User: What surface of the target does this nanobody cover? The target is a putative pyridoxamine 5'-phosphate oxidase domain protein from Actinomycetota.

Target: MGIAPLSIPVEPHDIGQQLHDRPFSYLITVCDGRSHVVALVPEVDGAVLRFVSTGKTSRRDVEANPFVTVVWPPSETSEYSLIADGRATVNGEGLSIVVGRAVLHRPA

Starting nanobody: QVQLVESGGGLAKPGGSLRLSCVATGTTLGESILGWYRQAPGKDRELVAEIFDPDTTLYADSVKGRFTISRDDAKNAVYLQMSDLKSEDTAVYYCNIFIMYYDGYRPSGDDYWGQGTRVTVSS

Backbone model:
């Protein structure tokens, strides 16, 4: 019986399998060294995330810097957060994200 | 230095087809996110398609079912097969590679862009 890993890679296409008990996410965008964080629930299709609507700040940030991170916090049944990094594009009043990397991560 | 060179643009008739190619030098495609964007005169650059792997693609609604993005890592190339072309597809098309950095440093990502290839669809 080994020590539980700090981080466990998740194939981006398998993100949806990790979300049954994770009711929301934090969307993190960055512009000019300043982060913006909002709590939202994306639609998930494989490794593509869709936030149907976001605030204007998130869209502005993505136009300047398309790198985004999405974090689903720990649930009552798992100490791990799910963290996804990817490239976002403005799509209507929201964002679409192609995920390039995902991990489960627990407190050290 | 990362360089991207697009080719395959040109003049097409409505309903026609073109295949755009983009070859990267100075990097490998690897785990990068690759894309095609376009810019029509007087408009902002817009997403056409992105690909991470064959099962992970994103298309603009205006091109779904007509355009197909693909990648060939052995040739260090990304392609856009355009079918059923319409006059609204007239634009300069830009190849994009988005490289993410994980190595012992805060994760980040950078875009790299080609110089563009012109597509004209004349009615």
């Amino acid at each position: 019986m080994g020590i539980a890993p700090l981080s466990i890679p998740v194939e981006p296409h398998d993100i949806g399998q990790q979300l049954h008990d994770r009711p929301f996410s934090y969307l993190i965008t960055v512009c000019d060294g300043r982060s913006h964080v909002v709590a939202l629930v994306p639609e998930v299709d494989g490794a593509v995330l869709r936030f149907v609507s976001t605030g204007k700040t998130s869209r502005r940030d993505v136009e300047a810097n398309p790198f985004v991170t999405v974090v689903w916090p720990p649930s009552e049944t798992s100490e791990y957060s799910l963290i996804a990094d990817g490239r976002a594009t403005v799509n209507g009043e929201g964002l679409s994200i192609v995920v390039g990397r995902a991990v489960l991560h627990r407190p050290a | 230095q990362v360089q991207l060179v697009e080719s395959g643009g040109g003049l097409a008739k409505p309903g026609g087809s073109l295949r755009l190619s983009c070859v990267a030098t100075g990097t490998t495609l690897g785990e990068s996110i690759l894309g095609w964007y376009r810019q029509a005169p007087g408009k902002d650059r817009e997403l056409v398609a992105e690909i991470f792997d064959p099962d992970t693609t994103l298309y603009a609604d205006s091109v779904k079912g007509r355009f197909t993005i693909s990648r060939d890592d052995a040739k260090n190339a990304v392609y856009l097969q355009m079918s059923d072309l319409k006059s609204e597809d007239t634009a300069v098309y830009y190849c994009n590679i988005f490289i993410m950095y994980y190595d012992g440093y805060r994760p980040s990502g950078d875009d790299y862009w080609g110089q563009g290839t012109r597509v004209t669809v004349s009615s």

Model: It covers a face made largely of strands, where the target's Phe67 and Val98 offer hydrophobic surface beside the charged Arg87. Numbering is sequential along each chain, with no antibody scheme. All structures and binding outcomes here are computed rather than measured.

User: What does the binder mutation Leu29Phe do?

Model: Leu29, in CDR1, has no stable contact with the target. Predicted binding is essentially unchanged. The phenylalanine makes none either, so the starting design remains the current lead.

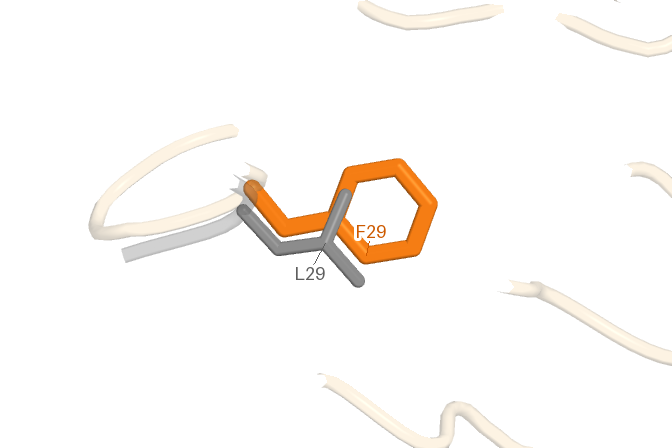
Leu29Phe, with no target residue near enough to draw; close-ups show old side chains gray, new ones orange and target residues blue. Dashes in these pictures mark polar contacts in a single prediction; the text follows the consensus of the predictions, so the two can differ.

User: And Tyr105Gly?

Model: Tyr105, in CDR3, also lacks a lasting target contact. Predicted binding is sharply reduced, and the mutant cannot be placed reliably. Contacts don't explain this; perhaps flexible glycine unsettles the loop.

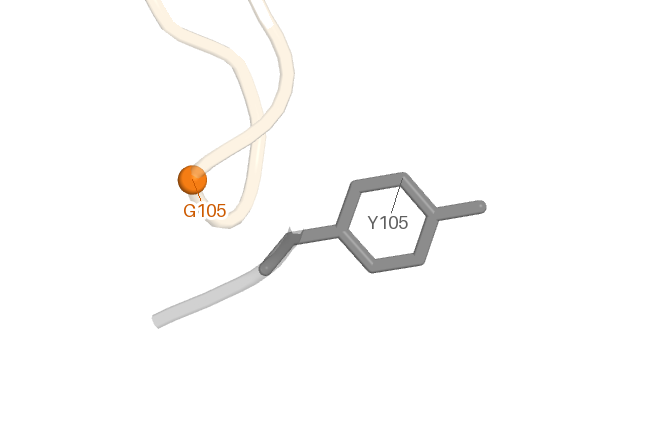
Tyr105Gly, with no target residue nearby.

User: What about Ile33Leu?

Model: Ile33, in CDR1, rests against the target's Val98. The swap greatly reduces predicted binding and leaves the pose uncertain. Leucine is equally large and hydrophobic, so isoleucine's branching near the backbone probably matters.

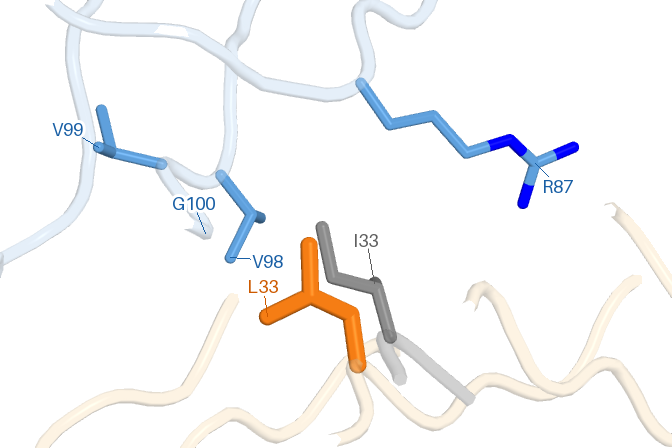
Ile33Leu beside the target's Arg87, Val98, Val99 and Gly100.

User: How does Thr56His+Met100His fare?

Model: Thr56, in CDR2, meets the target's Ala47, while Met100, in CDR3, lies on its Phe67, Asp85 and Gly100. Predicted binding is much reduced, with no dependable complex. Rigid, polar rings may fit poorly, though either mutation could be responsible.

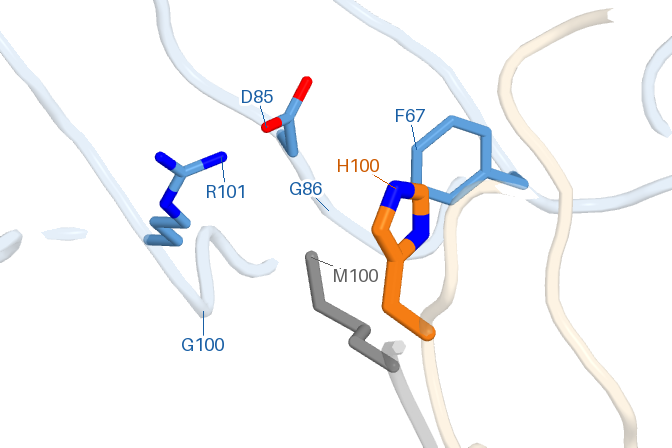
Met100His on the earlier pose, near the target's Phe67, Asp85 and Gly100.

User: What happens with Phe52Leu+Ser108Gly?

Model: Phe52, in CDR2, sits against the target's Gly100, and Ser108, in CDR3, grazes its Phe67. Predicted binding is improved, making this the current lead. Leu52 brushes the target's Val98 and Val99, Gly108 still skims Phe67, and the binder's Thr56 gains a hydrogen bond to the target's His13. Losing the ring may let CDR2 settle better, but neither mutation is tested alone.

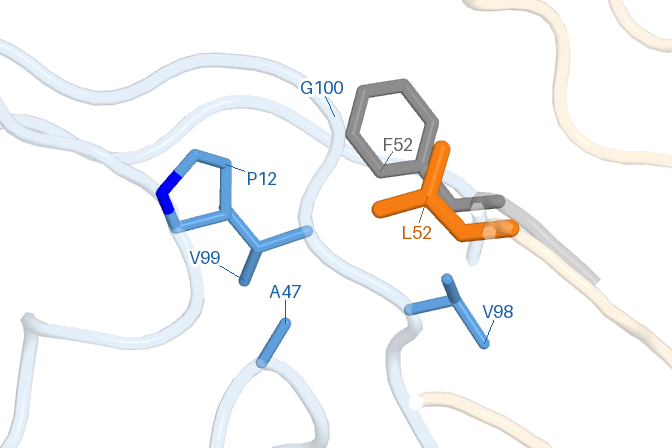
Phe52Leu near the target's Val98, Val99 and Gly100.

User: And Thr56Val+Leu58Ile on that lead?

Model: Thr56 has that His13 bond and its Ala47 contact; Leu58, also in CDR2, covers the target's Ser96 and Val98. Here predicted binding is reduced. Ile58 now meets the target's Val48 and Val98, while Val56 keeps only Ala47. Valine lacks threonine's hydroxyl, so the lost hydrogen bond is a plausible cause.

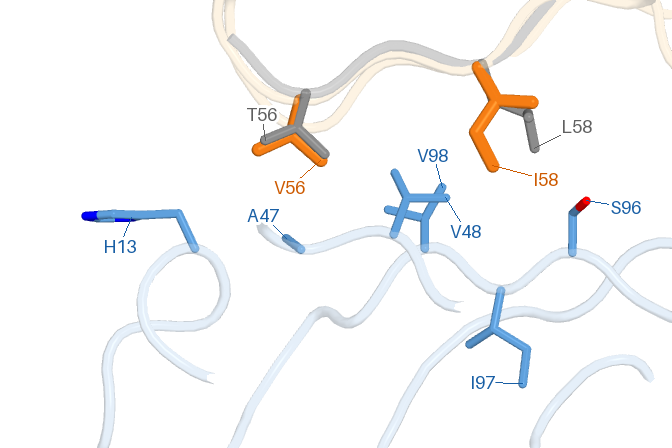
Thr56Val+Leu58Ile near the target's His13, Ala47, Val48, Ser96 and Val98.

User: What about Asp53Gly+Phe98Gly?

Model: Asp53, in CDR2, just reaches the target's His13. The binder's Phe98, in CDR3, nestles against the target's Pro66, Phe67 and Arg87. Predicted binding is heavily reduced, and no convincing pose emerges. Removing the ring probably leaves a cavity, though either glycine could also loosen its loop.

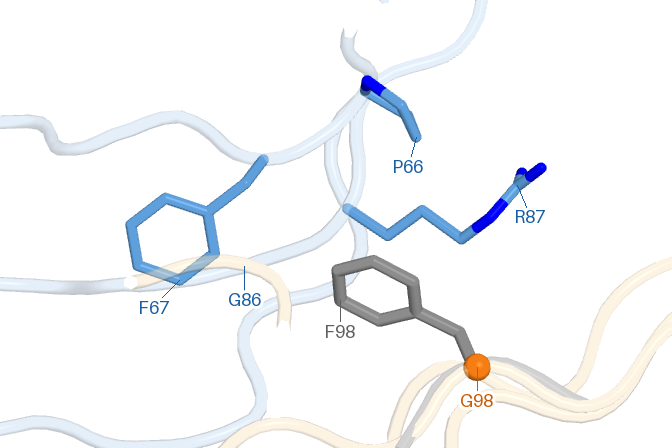
Phe98Gly on the earlier pose, beside the target's Pro66, Phe67 and Arg87.

User: How about Phe98Tyr+Pro107Ile?

Model: Phe98 has those same partners, and Pro107, in CDR3, lightly touches the target's Phe67 and Asp85. The pair strongly reduces predicted binding. Ile107 leans on Phe67, but Tyr98 retains only Arg87, and the binder's framework Tyr37 loses a hydrogen bond to the target's Thr89. The added hydroxyl may not fit, or isoleucine may distort the loop.

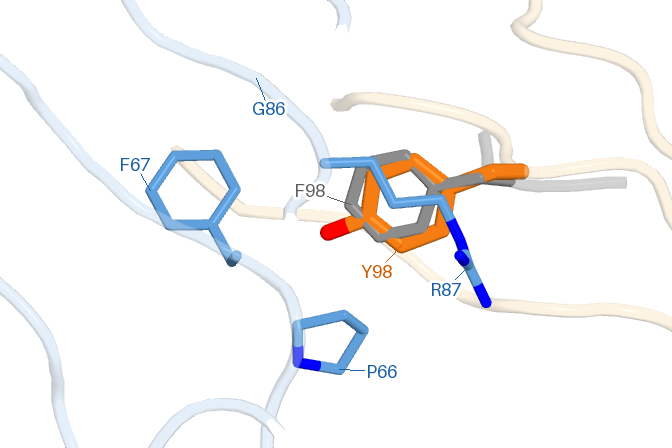
Phe98Tyr beside the target's Pro66, Phe67 and Arg87.

User: What does Leu58Arg+Tyr102His do?

Model: Leu58 lies over the target's Ser96 and Val98, and Tyr102, in CDR3, grazes its Arg101. Predicted binding is reduced by a wide margin. Arg58 hydrogen-bonds to Ser96 but leaves Val98, and His102 holds no contact. The binder's Met100 gains the target's Phe67, while its Tyr37 and Leu47 both lose Thr89. The polar gain seemingly cannot repay the lost packing.

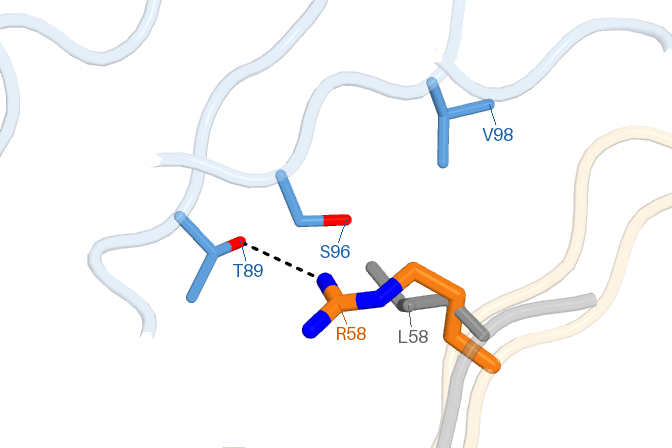
Leu58Arg near the target's Thr89, Ser96 and Val98.

User: And Gly108Ser+Gly109Asn?

Model: Both CDR3 glycines skim the target's Phe67. Predicted binding stays about level, so the lead stands. Ser108 loses touch and Asn109 presses against Phe67. The binder's Asn96 and Tyr102 gain hydrogen bonds to the target's Arg87 and Asp85, respectively, perhaps merely replacing bonds to water.

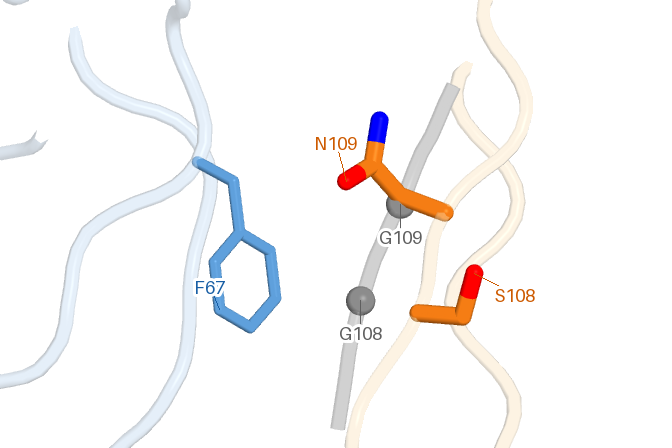
Gly108Ser+Gly109Asn beside the target's Phe67.

User: What about Asp55Gln+Phe98Trp?

Model: Asp55, in CDR2, has a backbone hydrogen bond with the target's His13; Phe98 meets its Pro66, Phe67 and Arg87. This mutant shows reduced predicted binding. Gln55 only brushes His13, Trp98 trades Pro66 for the target's Gly86, and the binder's Tyr37 stops packing against Arg87. The lost bond or the larger ring could be the cost.

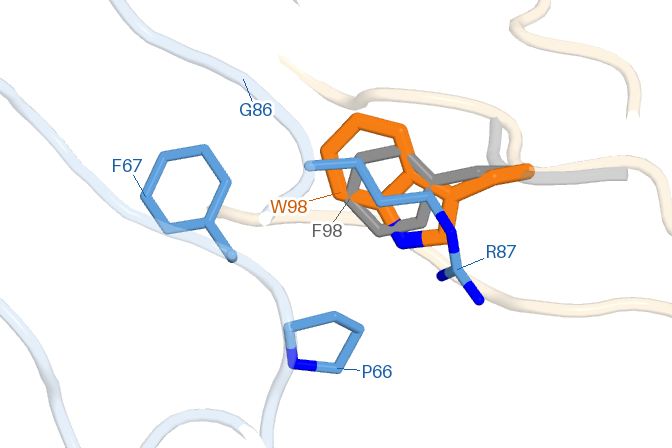
Phe98Trp beside the target's Pro66, Phe67, Gly86 and Arg87.

User: How does Leu52Ile+Phe98Leu fare?

Model: Leu52 brushes the target's Val98 and Val99, and Phe98 occupies its spot by Pro66, Phe67 and Arg87. Predicted binding is greatly reduced, with the placement unresolved. Leucine may be a poor substitute for a flat ring against arginine, although Ile52 could contribute.

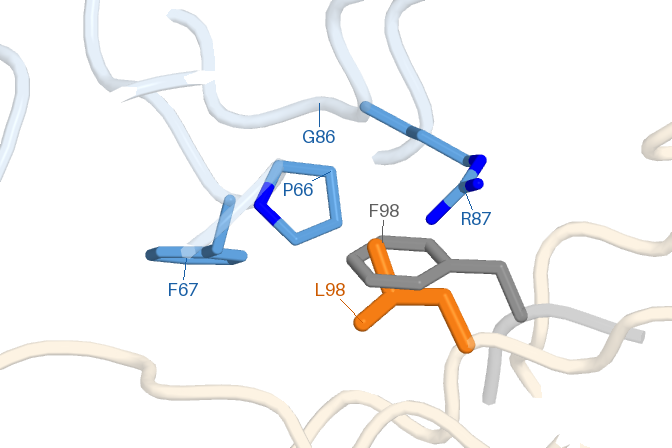
Phe98Leu beside the target's Pro66, Phe67 and Arg87.

User: And Ile33Trp+Asn96Trp?

Model: In the current lead, Ile33 contacts the target's Arg87 and Val98, and the binder's Asn96, at the base of CDR3, grazes Arg87. Predicted binding is severely reduced, without a trustworthy pose. The tryptophans probably crowd this area, and position 33 already appears sensitive to shape.

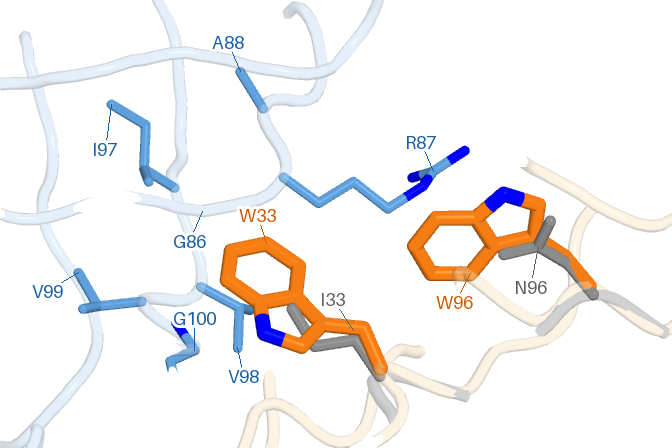
Ile33Trp+Asn96Trp on the earlier pose, near the target's Arg87 and Val98.

User: What happens with Leu58Ile+Pro107Leu?

Model: Leu58 covers the target's Ser96 and Val98, while Pro107 only just reaches its Phe67 and Asp85. Together the mutations improve predicted binding, and this becomes the current lead. Ile58 meets the target's Val48 and Ser96, and Leu107 spreads across its Phe67, Asp85, Gly86 and Gly100.

The binder's framework shifts too: Leu47 reaches the target's Asn91, and Asp61 forms a salt bridge with its Arg50. The binder's Tyr37 lets go of Arg87, and its Glu50 leaves Val98. Leu107's broader packing is a likely benefit, but it is not isolated from Ile58.

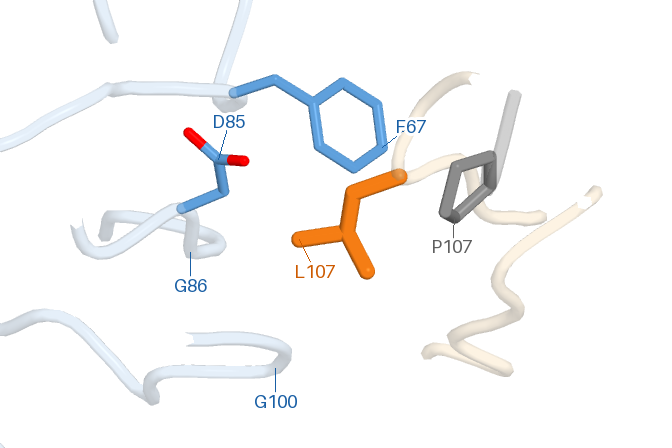
Pro107Leu, with the old binder on the new pose, near the target's Phe67, Asp85, Gly86 and Gly100.

User: What about Glu31Asp?

Model: Glu31, in CDR1, makes no consistent target contact. The mutation leaves predicted binding about the same, and the lead stays. Aspartate keeps the charge and likewise finds no partner.

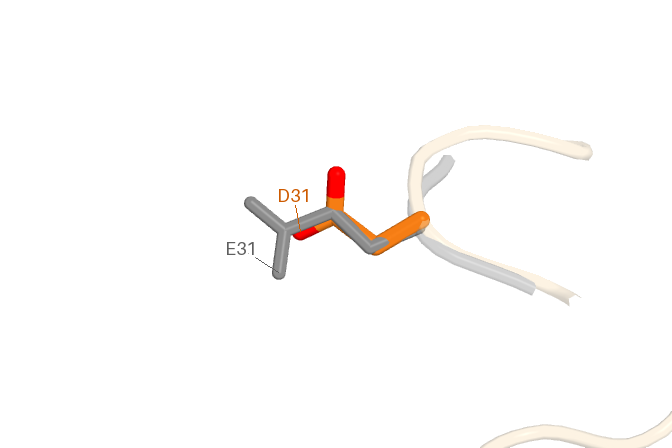
Glu31Asp, with no target residue nearby.

User: And Asn96Ala?

Model: The binder's Asn96 lightly touches the target's Arg87. Predicted binding is improved, giving a new lead. Ala96 has no persistent target contact, but the binder's Ile33 now rests against Arg87. Meanwhile, its Glu50 loses a salt bridge to Arg87, and its Phe98 leaves the target's Phe67. The smaller side chain may give Arg87 room to settle, though the contacts alone don't explain the gain.

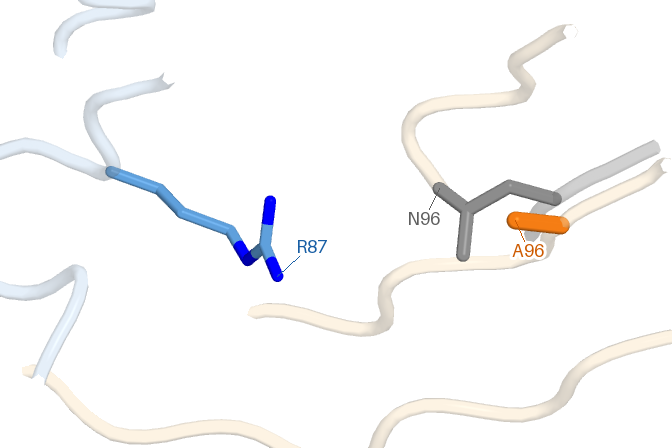
Asn96Ala beside the target's Arg87.

User: Which design is best overall?

Model: That lead, carrying Phe52Leu+Leu58Ile+Asn96Ala+Pro107Leu+Ser108Gly. Its predicted binding is greatly improved over the start, and its interface is modelled with confidence.

Final nanobody: QVQLVESGGGLAKPGGSLRLSCVATGTTLGESILGWYRQAPGKDRELVAEILDPDTTIYADSVKGRFTISRDDAKNAVYLQMSDLKSEDTAVYYCAIFIMYYDGYRLGGDDYWGQGTRVTVSS

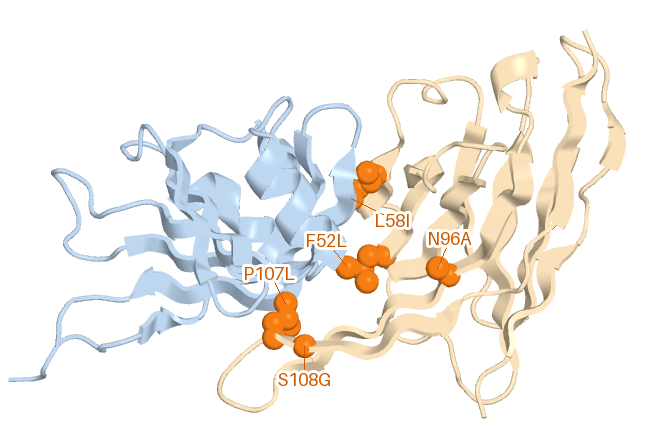
The final complex, with the target pale blue, the binder pale orange and side chains that differ from the start as orange spheres.

User: So what does this target want from a binder?

Model: The predictions favor surrounding the target's Arg87 with the binder's Ile33, Phe98 and negatively charged Asp111, with small alanine nearby at binder position 96. They also favor Leu107 over the target's Phe67, Asp85 and Gly86, Ile58 against its Val48 and Ser96, and the shorter Leu52, although those choices arrive in paired mutations. Polar anchors complete the interface: the binder's Thr56, Tyr37 and Asp61 meet the target's His13, Thr89 and Arg50, respectively.

The clearest things to avoid in the binder are leucine at 33 and glycine at 105. Paired mutants also argue against replacing Phe98 or Thr56, putting arginine at 58, or adding tryptophans at 33 and 96. Overall, the predictions reward well-fitting side chains more than extra bulk or extra hydrogen bonds.